A tryptophan on a β-strand marked this binding site, on a Rieske domain-containing protein from Candidatus Marsarchaeota group 2. The binder was a nanobody, numbered here sequentially along its chain. Every structure and outcome below was computed, and none was measured in a laboratory.

Target sequence: MLTWVRLCSLRELEDGKPKGFNVRGRDLVALRVGSMVYVCDRWCTHEQGDMGMGWVEGTVITCPDHGSQFDLAKGGKNVLGPDGEPAGSVADLHVFDVRVEGAEVNVDI

Starting nanobody: EVQLVESGGGLVQTGDSLRLSCAASGSTLGIAAAAWFRQAPGKQRELVARVDKDGSTRYADFAKVRFTISRDTAKQTVYLQMSSLRPEDTAVYYCAVLIAGTSYWGQGTQVTVSS

Here is the predicted structure of the unmutated complex.
């Protein structure tokens, strides 16, 4: 049984600026890049760094703690591990399905 | 609006030191964190070091012994002191700052370390 949950208004998301949310007890981060909206888990898969405070370059978000990098456009794939370790050194960041309907951003949790 | 101007890169020899500088301007909001990243040819841009508003620092393992990040809040300037440089440190070094959750990036400064 799948239920789409409202995350936010589209106007709450500035391009390139990650924003944290808590929805149904789950901590999420949304990132708007151009016409696309990505939603992922807030906490880095390495040691739970806050991805909402991460560095953003395009669709790649870098964890503020140890520099693990995840490409949200590639399903959250770990493209660089902590402290420069190779890609795949930590688990991928979970990315959720997103629908933008009118001015509303919905996520499938 | 926000501008980052990097300086201090260049061509040096193995064992040399360099100090990179990054001057930030164009914002009335405080810098929450500042960092240096680097990108070698064919590689992902990787975090080298960061310094938070409270002065706390974090380093990648390859940088912990040889590099020091610092900031001068009054001048809105971020530094990276690099010592004992090696050819594998050859990269474009980028300054980055977080202001109100937004990442701002400098244009990069080339560091080339010859053997």
């Amino acid at each position: 049984m799948l239920t789409w949950v409202r995350l936010c208004s589209l106007r709450e998301l500035e391009d390139g600026k990650p924003k944290g949310f808590n929805v149904r007890g789950r901590d999420l981060v949304a990132l708007r890049v151009g016409s696309m909206v990505y939603v992922c888990d807030r906490w880095c898969t390495h040691e739970q760094g806050d991805m909402g405070m991460g560095w953003v370059e395009g669709t790649v978000i870098t964890c503020p703690d140890h520099g693990s990098q995840f490409d949200l456009a590639k399903g959250g794939k770990n493209v660089l591990g902590p402290d420069g370790e190779p890609a795949g050194s930590v688990a991928d960041l979970h990315v959720f399905d997103v629908r933008v309907e009118g001015a509303e951003v919905n996520v499938d949790i | 609006e926000v501008q980052l101007v990097e300086s201090g890169g260049g061509l040096v020899q193995t064992g040399d030191s360099l100090r990179l500088s990054c001057a930030a301007s164009g914002s009335t909001l405080g810098i929450a964190a500042a960092a240096w990243f680097r990108q070698a040819p064919g590689k992902q841009r990787e975090l080298v070091a960061r310094v938070d508003k409270d002065g706390s620092t974090r380093y990648a393992d390859f940088a912990k012994v040889r590099f020091t990040i610092s900031r001068d809040t009054a001048k809105q300037t971020v530094y990276l002191q690099m010592s004992s440089l090696r050819p594998e440190d050859t990269a474009v070094y980028y300054c980055a700052v977080l202001i109100a959750g937004t990442s701002y990036w400098g244009q990069g400064t080339q560091v080339t370390v010859s053997s």

In the starting model, the binder's A33, A35, F37, A96, L98 and W105 surrounded that tryptophan, the target's W55. CDR2 met the target's P64–H66 loop, and CDR3 reached the target's K17.

The first design made the substitution S103->T in CDR3, where the serine hydrogen-bonded to the backbone of the target's V56. The variant showed greatly reduced predicted binding and could not be placed reliably on the target. Threonine keeps the hydroxyl and adds only a methyl group, so the contacts offered little explanation for so large a loss.

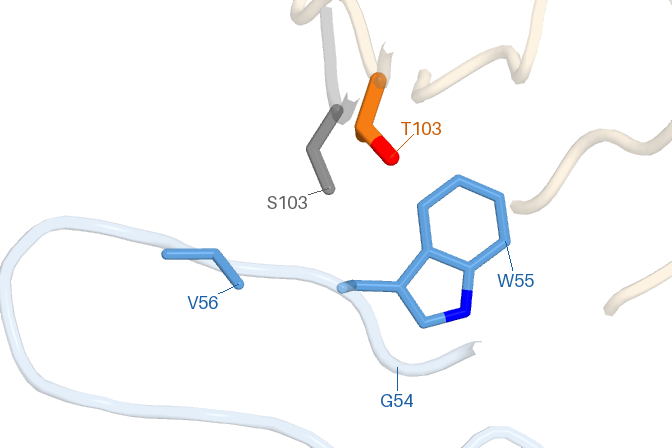
S103->T overlaid on the earlier pose near G54, W55 and V56, with the old side chain gray, the new one orange and target residues blue. Each close-up shows one of several predicted models, with close polar atoms joined by dashes; a bond that most other predictions lack is treated as absent in the text.

G101->K replaced a CDR3 glycine that grazed the target's K17 and P18. The binder ended up binding far worse in the prediction, with no dependable pose. A positive charge beside the target's lysine may have been unwelcome, or the loop may have needed glycine's flexibility.

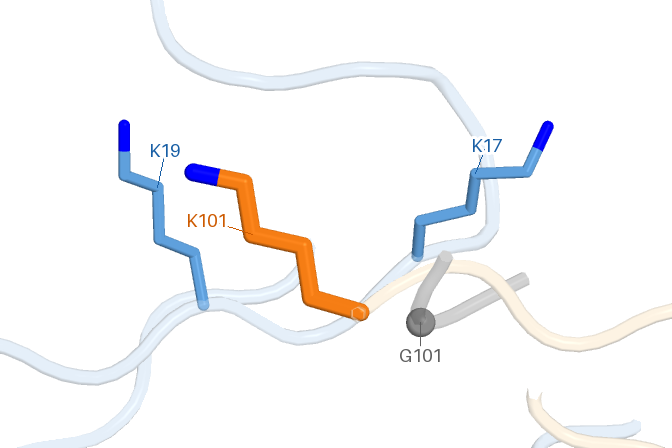
G101->K beside the target's K17 and K19.

In L29->S/R58->N, the CDR1 leucine had no lasting target contact, while the CDR2 arginine lay against the target's D65 and H66, hydrogen-bonding to both. The effect on predicted binding was strongly negative, and the pose became uncertain. Asparagine is shorter and uncharged and may have served this acidic loop poorly, though the substitution at 29 could also have contributed.

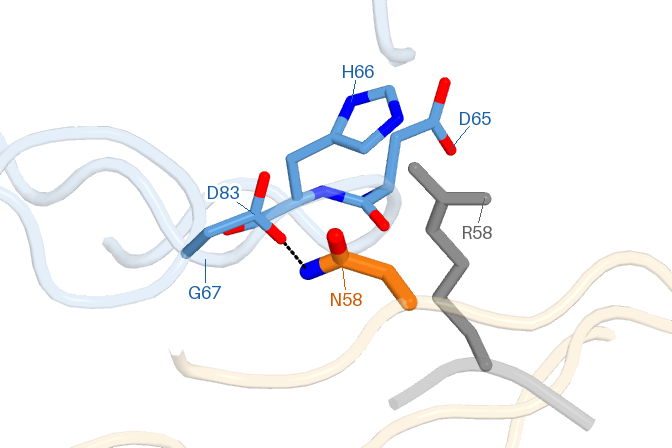
R58->N near the target's D65, H66, G67 and D83.

A100->L altered a CDR3 residue that made a backbone hydrogen bond with the target's K17. Predicted binding hardly changed. Leucine kept that bond and added nothing, as might be expected of a contact made through the main chain. The starting nanobody remained the best design so far.

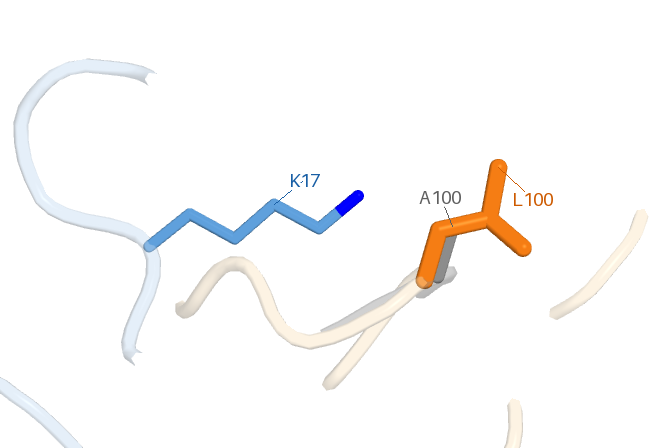
A100->L beside the target's K17.

T102->I changed a CDR3 threonine that only brushed the target's K17. Predicted affinity improved. The isoleucine rested against K17, probably because a hydrophobic side chain suits the long hydrocarbon stem of a lysine. This became the best design so far, and I102 was carried forward.

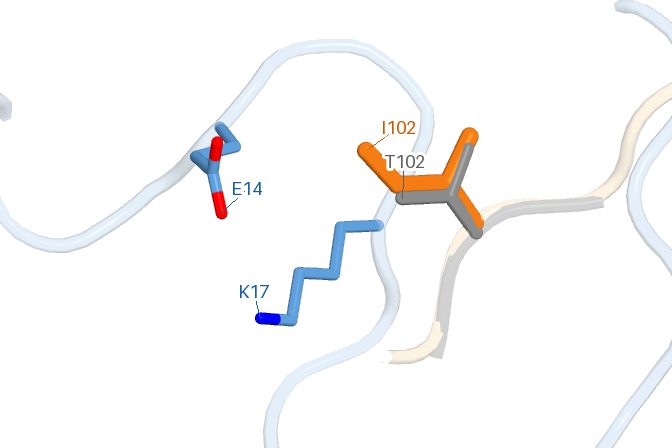
T102->I near the target's E14 and K17.

The next design, A96->V/A100->P, changed one alanine that touched the target's W55 and another that bonded to K17 through the backbone. It showed far weaker predicted binding and no trustworthy pose. Valine may have crowded the tryptophan, while proline stiffens a loop and lacks a backbone NH. Either could have been responsible.

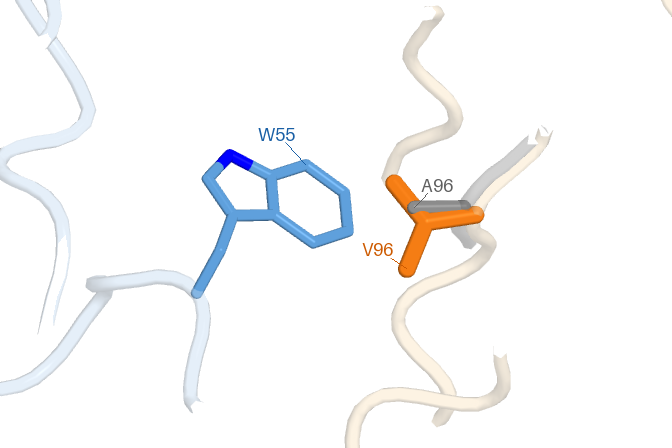
A96->V beside the target's W55.

A96->W/L98->F put aromatic rings at CDR3 positions that both touched the target's W55. The binder was predicted to bind much worse, and its placement was unresolved. Aromatic rings can stack on tryptophan, but there was probably too little room for this pair.

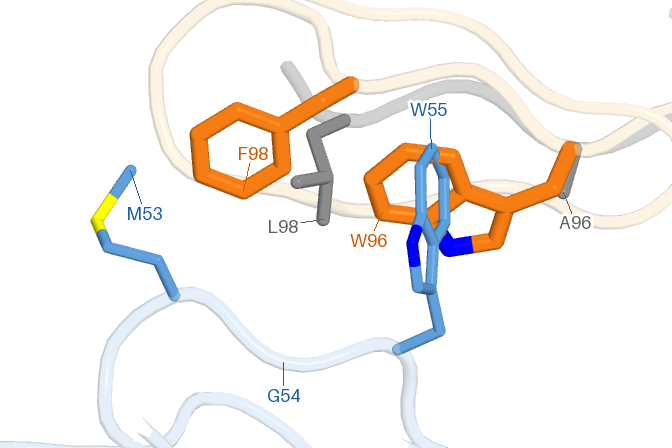
A96->W/L98->F overlaid on the earlier pose near the target's M53, G54 and W55.

S103->T was then made in the I102 background, where the serine both hydrogen-bonded to the target's V56 backbone and lay against that residue. The predicted effect was sharply negative, again without a reliable pose. Isoleucine next door was evidently not enough to accommodate the threonine.

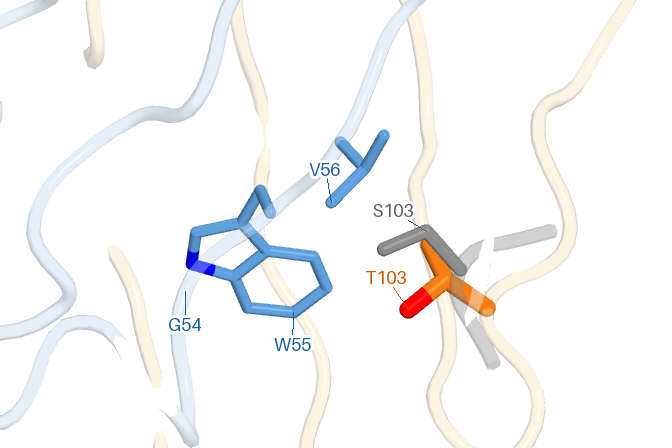
S103->T overlaid on the earlier pose near the target's G54, W55 and V56.

A35->N/L98->F replaced a CDR1 alanine and the CDR3 leucine, both in contact with the target's W55. Predicted binding fell steeply, and no convincing complex emerged. Asparagine may have brought unpaired polar atoms into a tight space. Phenylalanine at 98 had now appeared in two poor designs, but never alone, so its share was unclear.

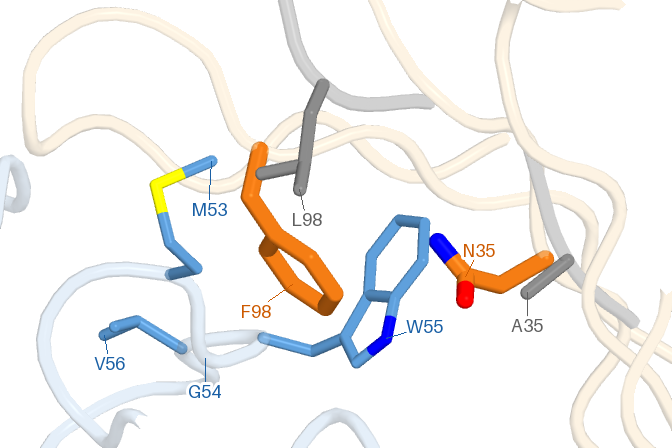
A35->N/L98->F overlaid on the earlier pose near the target's M53, G54, W55 and V56.

A35->Y changed only that CDR1 alanine against the target's W55. Predicted affinity was badly compromised, and the binder found no settled position. The likely reason was steric: alanine's small methyl group left room for the tryptophan, and a tyrosine ring would compete for that space.

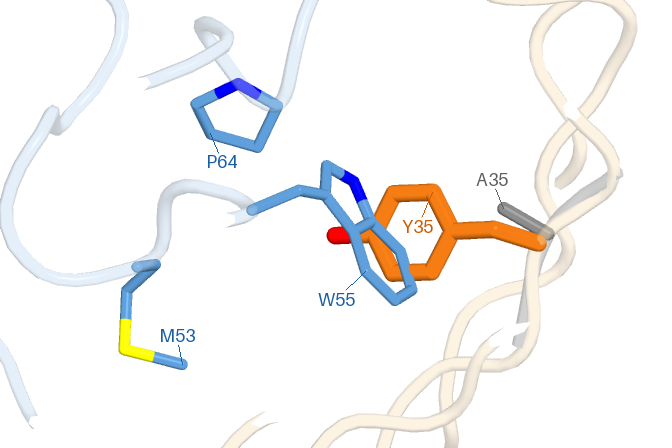
A35->Y overlaid on the earlier pose near the target's M53, W55 and P64.

S103->R exchanged the serine bonded to the target's V56 backbone for a long, positive side chain. The variant showed much poorer predicted binding, with its pose in doubt. Although the target's acidic E57 was nearby, arginine probably could not reproduce the short reach of a hydroxyl to the strand.

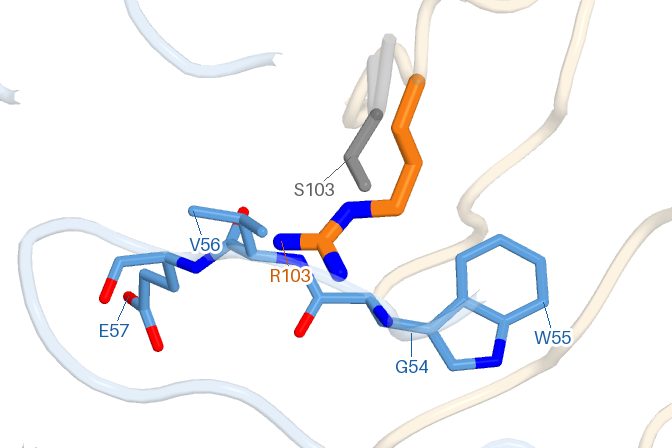
S103->R overlaid on the earlier pose near the target's G54, W55, V56 and E57.

A32->D/S103->T combined a substitution at a CDR1 alanine that had no regular target contact with threonine in place of the serine at the target's V56. The binder ended up binding better in the prediction. T103 kept both the hydrogen bond and the close contact with V56, and the binder's R50 gained contact with the target's W55 as the binder's W105 lost it.

Since S103->T alone had fared badly in this same background, D32 made the difference between those two designs. It had no steady target contact either, so the contacts did not explain why, and it was never tried alone. Both substitutions joined I102 in the best design so far.

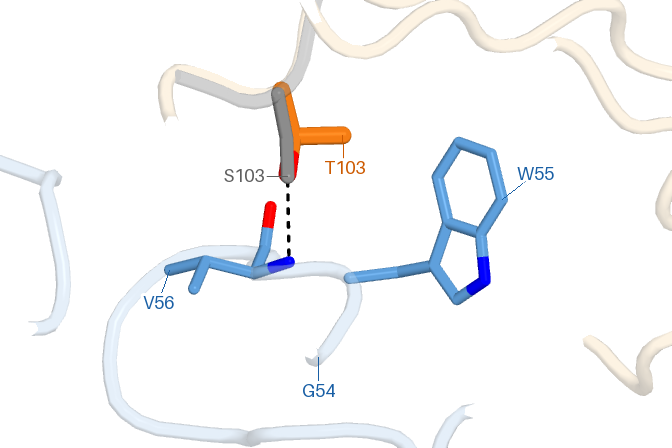
S103->T beside the target's G54, W55 and V56.

In R58->H/G101->M, the arginine had lain against the target's D65 and bonded to its backbone, and the glycine had skimmed the target's G16, K17 and P18. The effect on predicted binding was negative. Yet H58 kept the bond and touched both D65 and H66, while M101 met the target's K17 and M53. Losing arginine's charge or glycine's flexibility may have outweighed the added contact, and neither substitution was kept.

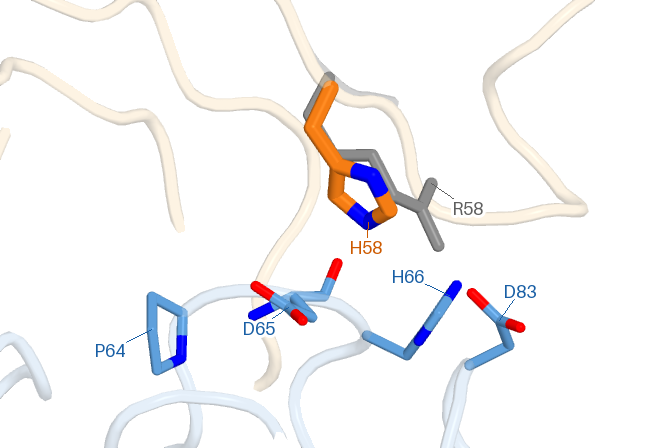
R58->H near the target's P64, D65, H66 and D83.

L98->Q put a polar side chain of similar size in place of the leucine against the target's W55. Predicted binding increased. Glutamine still touched W55 and added hydrogen bonds to the backbone of the target's M53 and G54, while the binder's R50 shifted its packing from W55 to the target's P64. A slim, flexible side chain with an amide tip probably suited a spot where the ring lay beside available backbone groups. Q98 was carried into the best design so far.

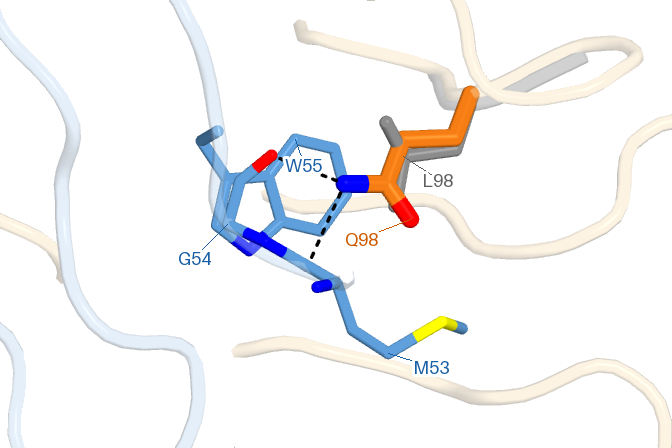
L98->Q beside the target's M53, G54 and W55.

R50->I/Q98->W replaced that glutamine, with its contacts to the target's M53, G54 and W55, and the CDR2 arginine that touched the target's P64 and bonded to its backbone. Predicted affinity dropped severely, leaving no credible pose. Isoleucine cannot make a side-chain hydrogen bond, and tryptophan is much bulkier than glutamine, but the two effects could not be separated.

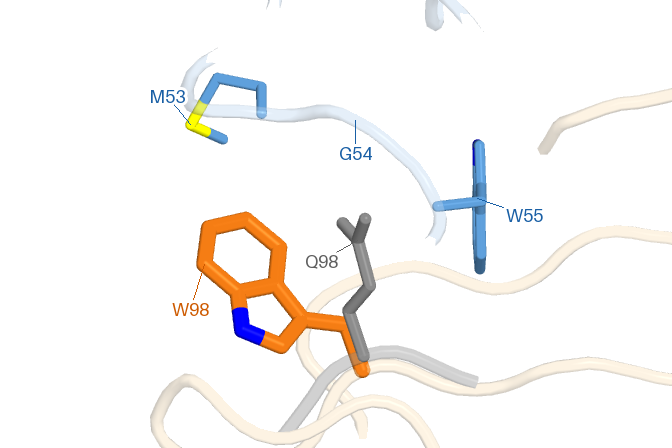
Q98->W overlaid on the earlier pose near the target's M53, G54 and W55.

A35->W placed the largest side chain at the CDR1 alanine touching the target's W55. The variant showed far lower predicted binding and could not be positioned with any certainty. As with tyrosine, the ring probably took up space that W55 needed.

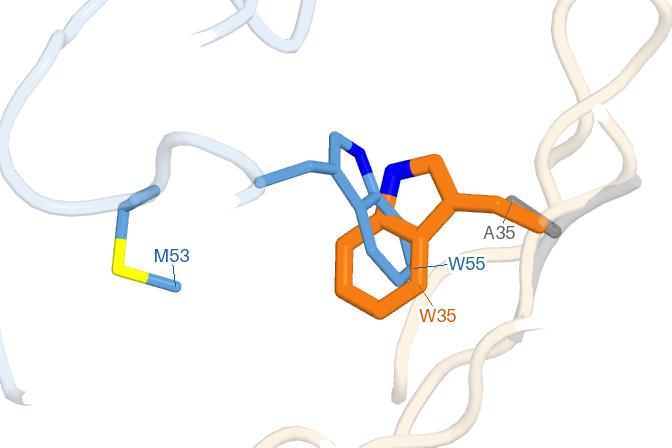
A35->W overlaid on the earlier pose near the target's M53 and W55.

The best design overall carried A32->D/L98->Q/T102->I/S103->T. It was predicted to bind far better than the starting nanobody, and its interface was modelled with confidence.

Final nanobody: EVQLVESGGGLVQTGDSLRLSCAASGSTLGIDAAAWFRQAPGKQRELVARVDKDGSTRYADFAKVRFTISRDTAKQTVYLQMSSLRPEDTAVYYCAVQIAGITYWGQGTQVTVSS

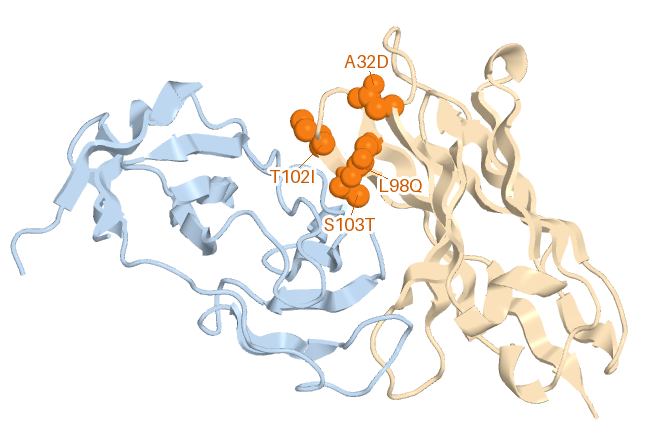
The whole final complex, with the target pale blue, the binder pale orange and the side chains that differ from the start as orange spheres.

Taken together, the predictions favored a binder that left room for the target's W55, with alanines at 33, 35 and 96 and phenylalanine at 37. They favored glutamine at binder position 98 to reach the neighboring backbone, and a hydrophobic isoleucine at 102 against the target's E14 and K17. Position 103 suited a small hydroxyl side chain facing the target's V56, with threonine succeeding only alongside D32.

The best design also retained the binder's R50 and R58 on the target's P64–H66 loop, glycine at 101, and an untested salt bridge from the binder's R45 to the target's E57. The predictions argued against large rings at 35, lysine at 101 and arginine at 103. Less certainly, because these came only in pairs, they disfavored enlarging 96, aromatics at 98, proline at 100 and removing either CDR2 arginine.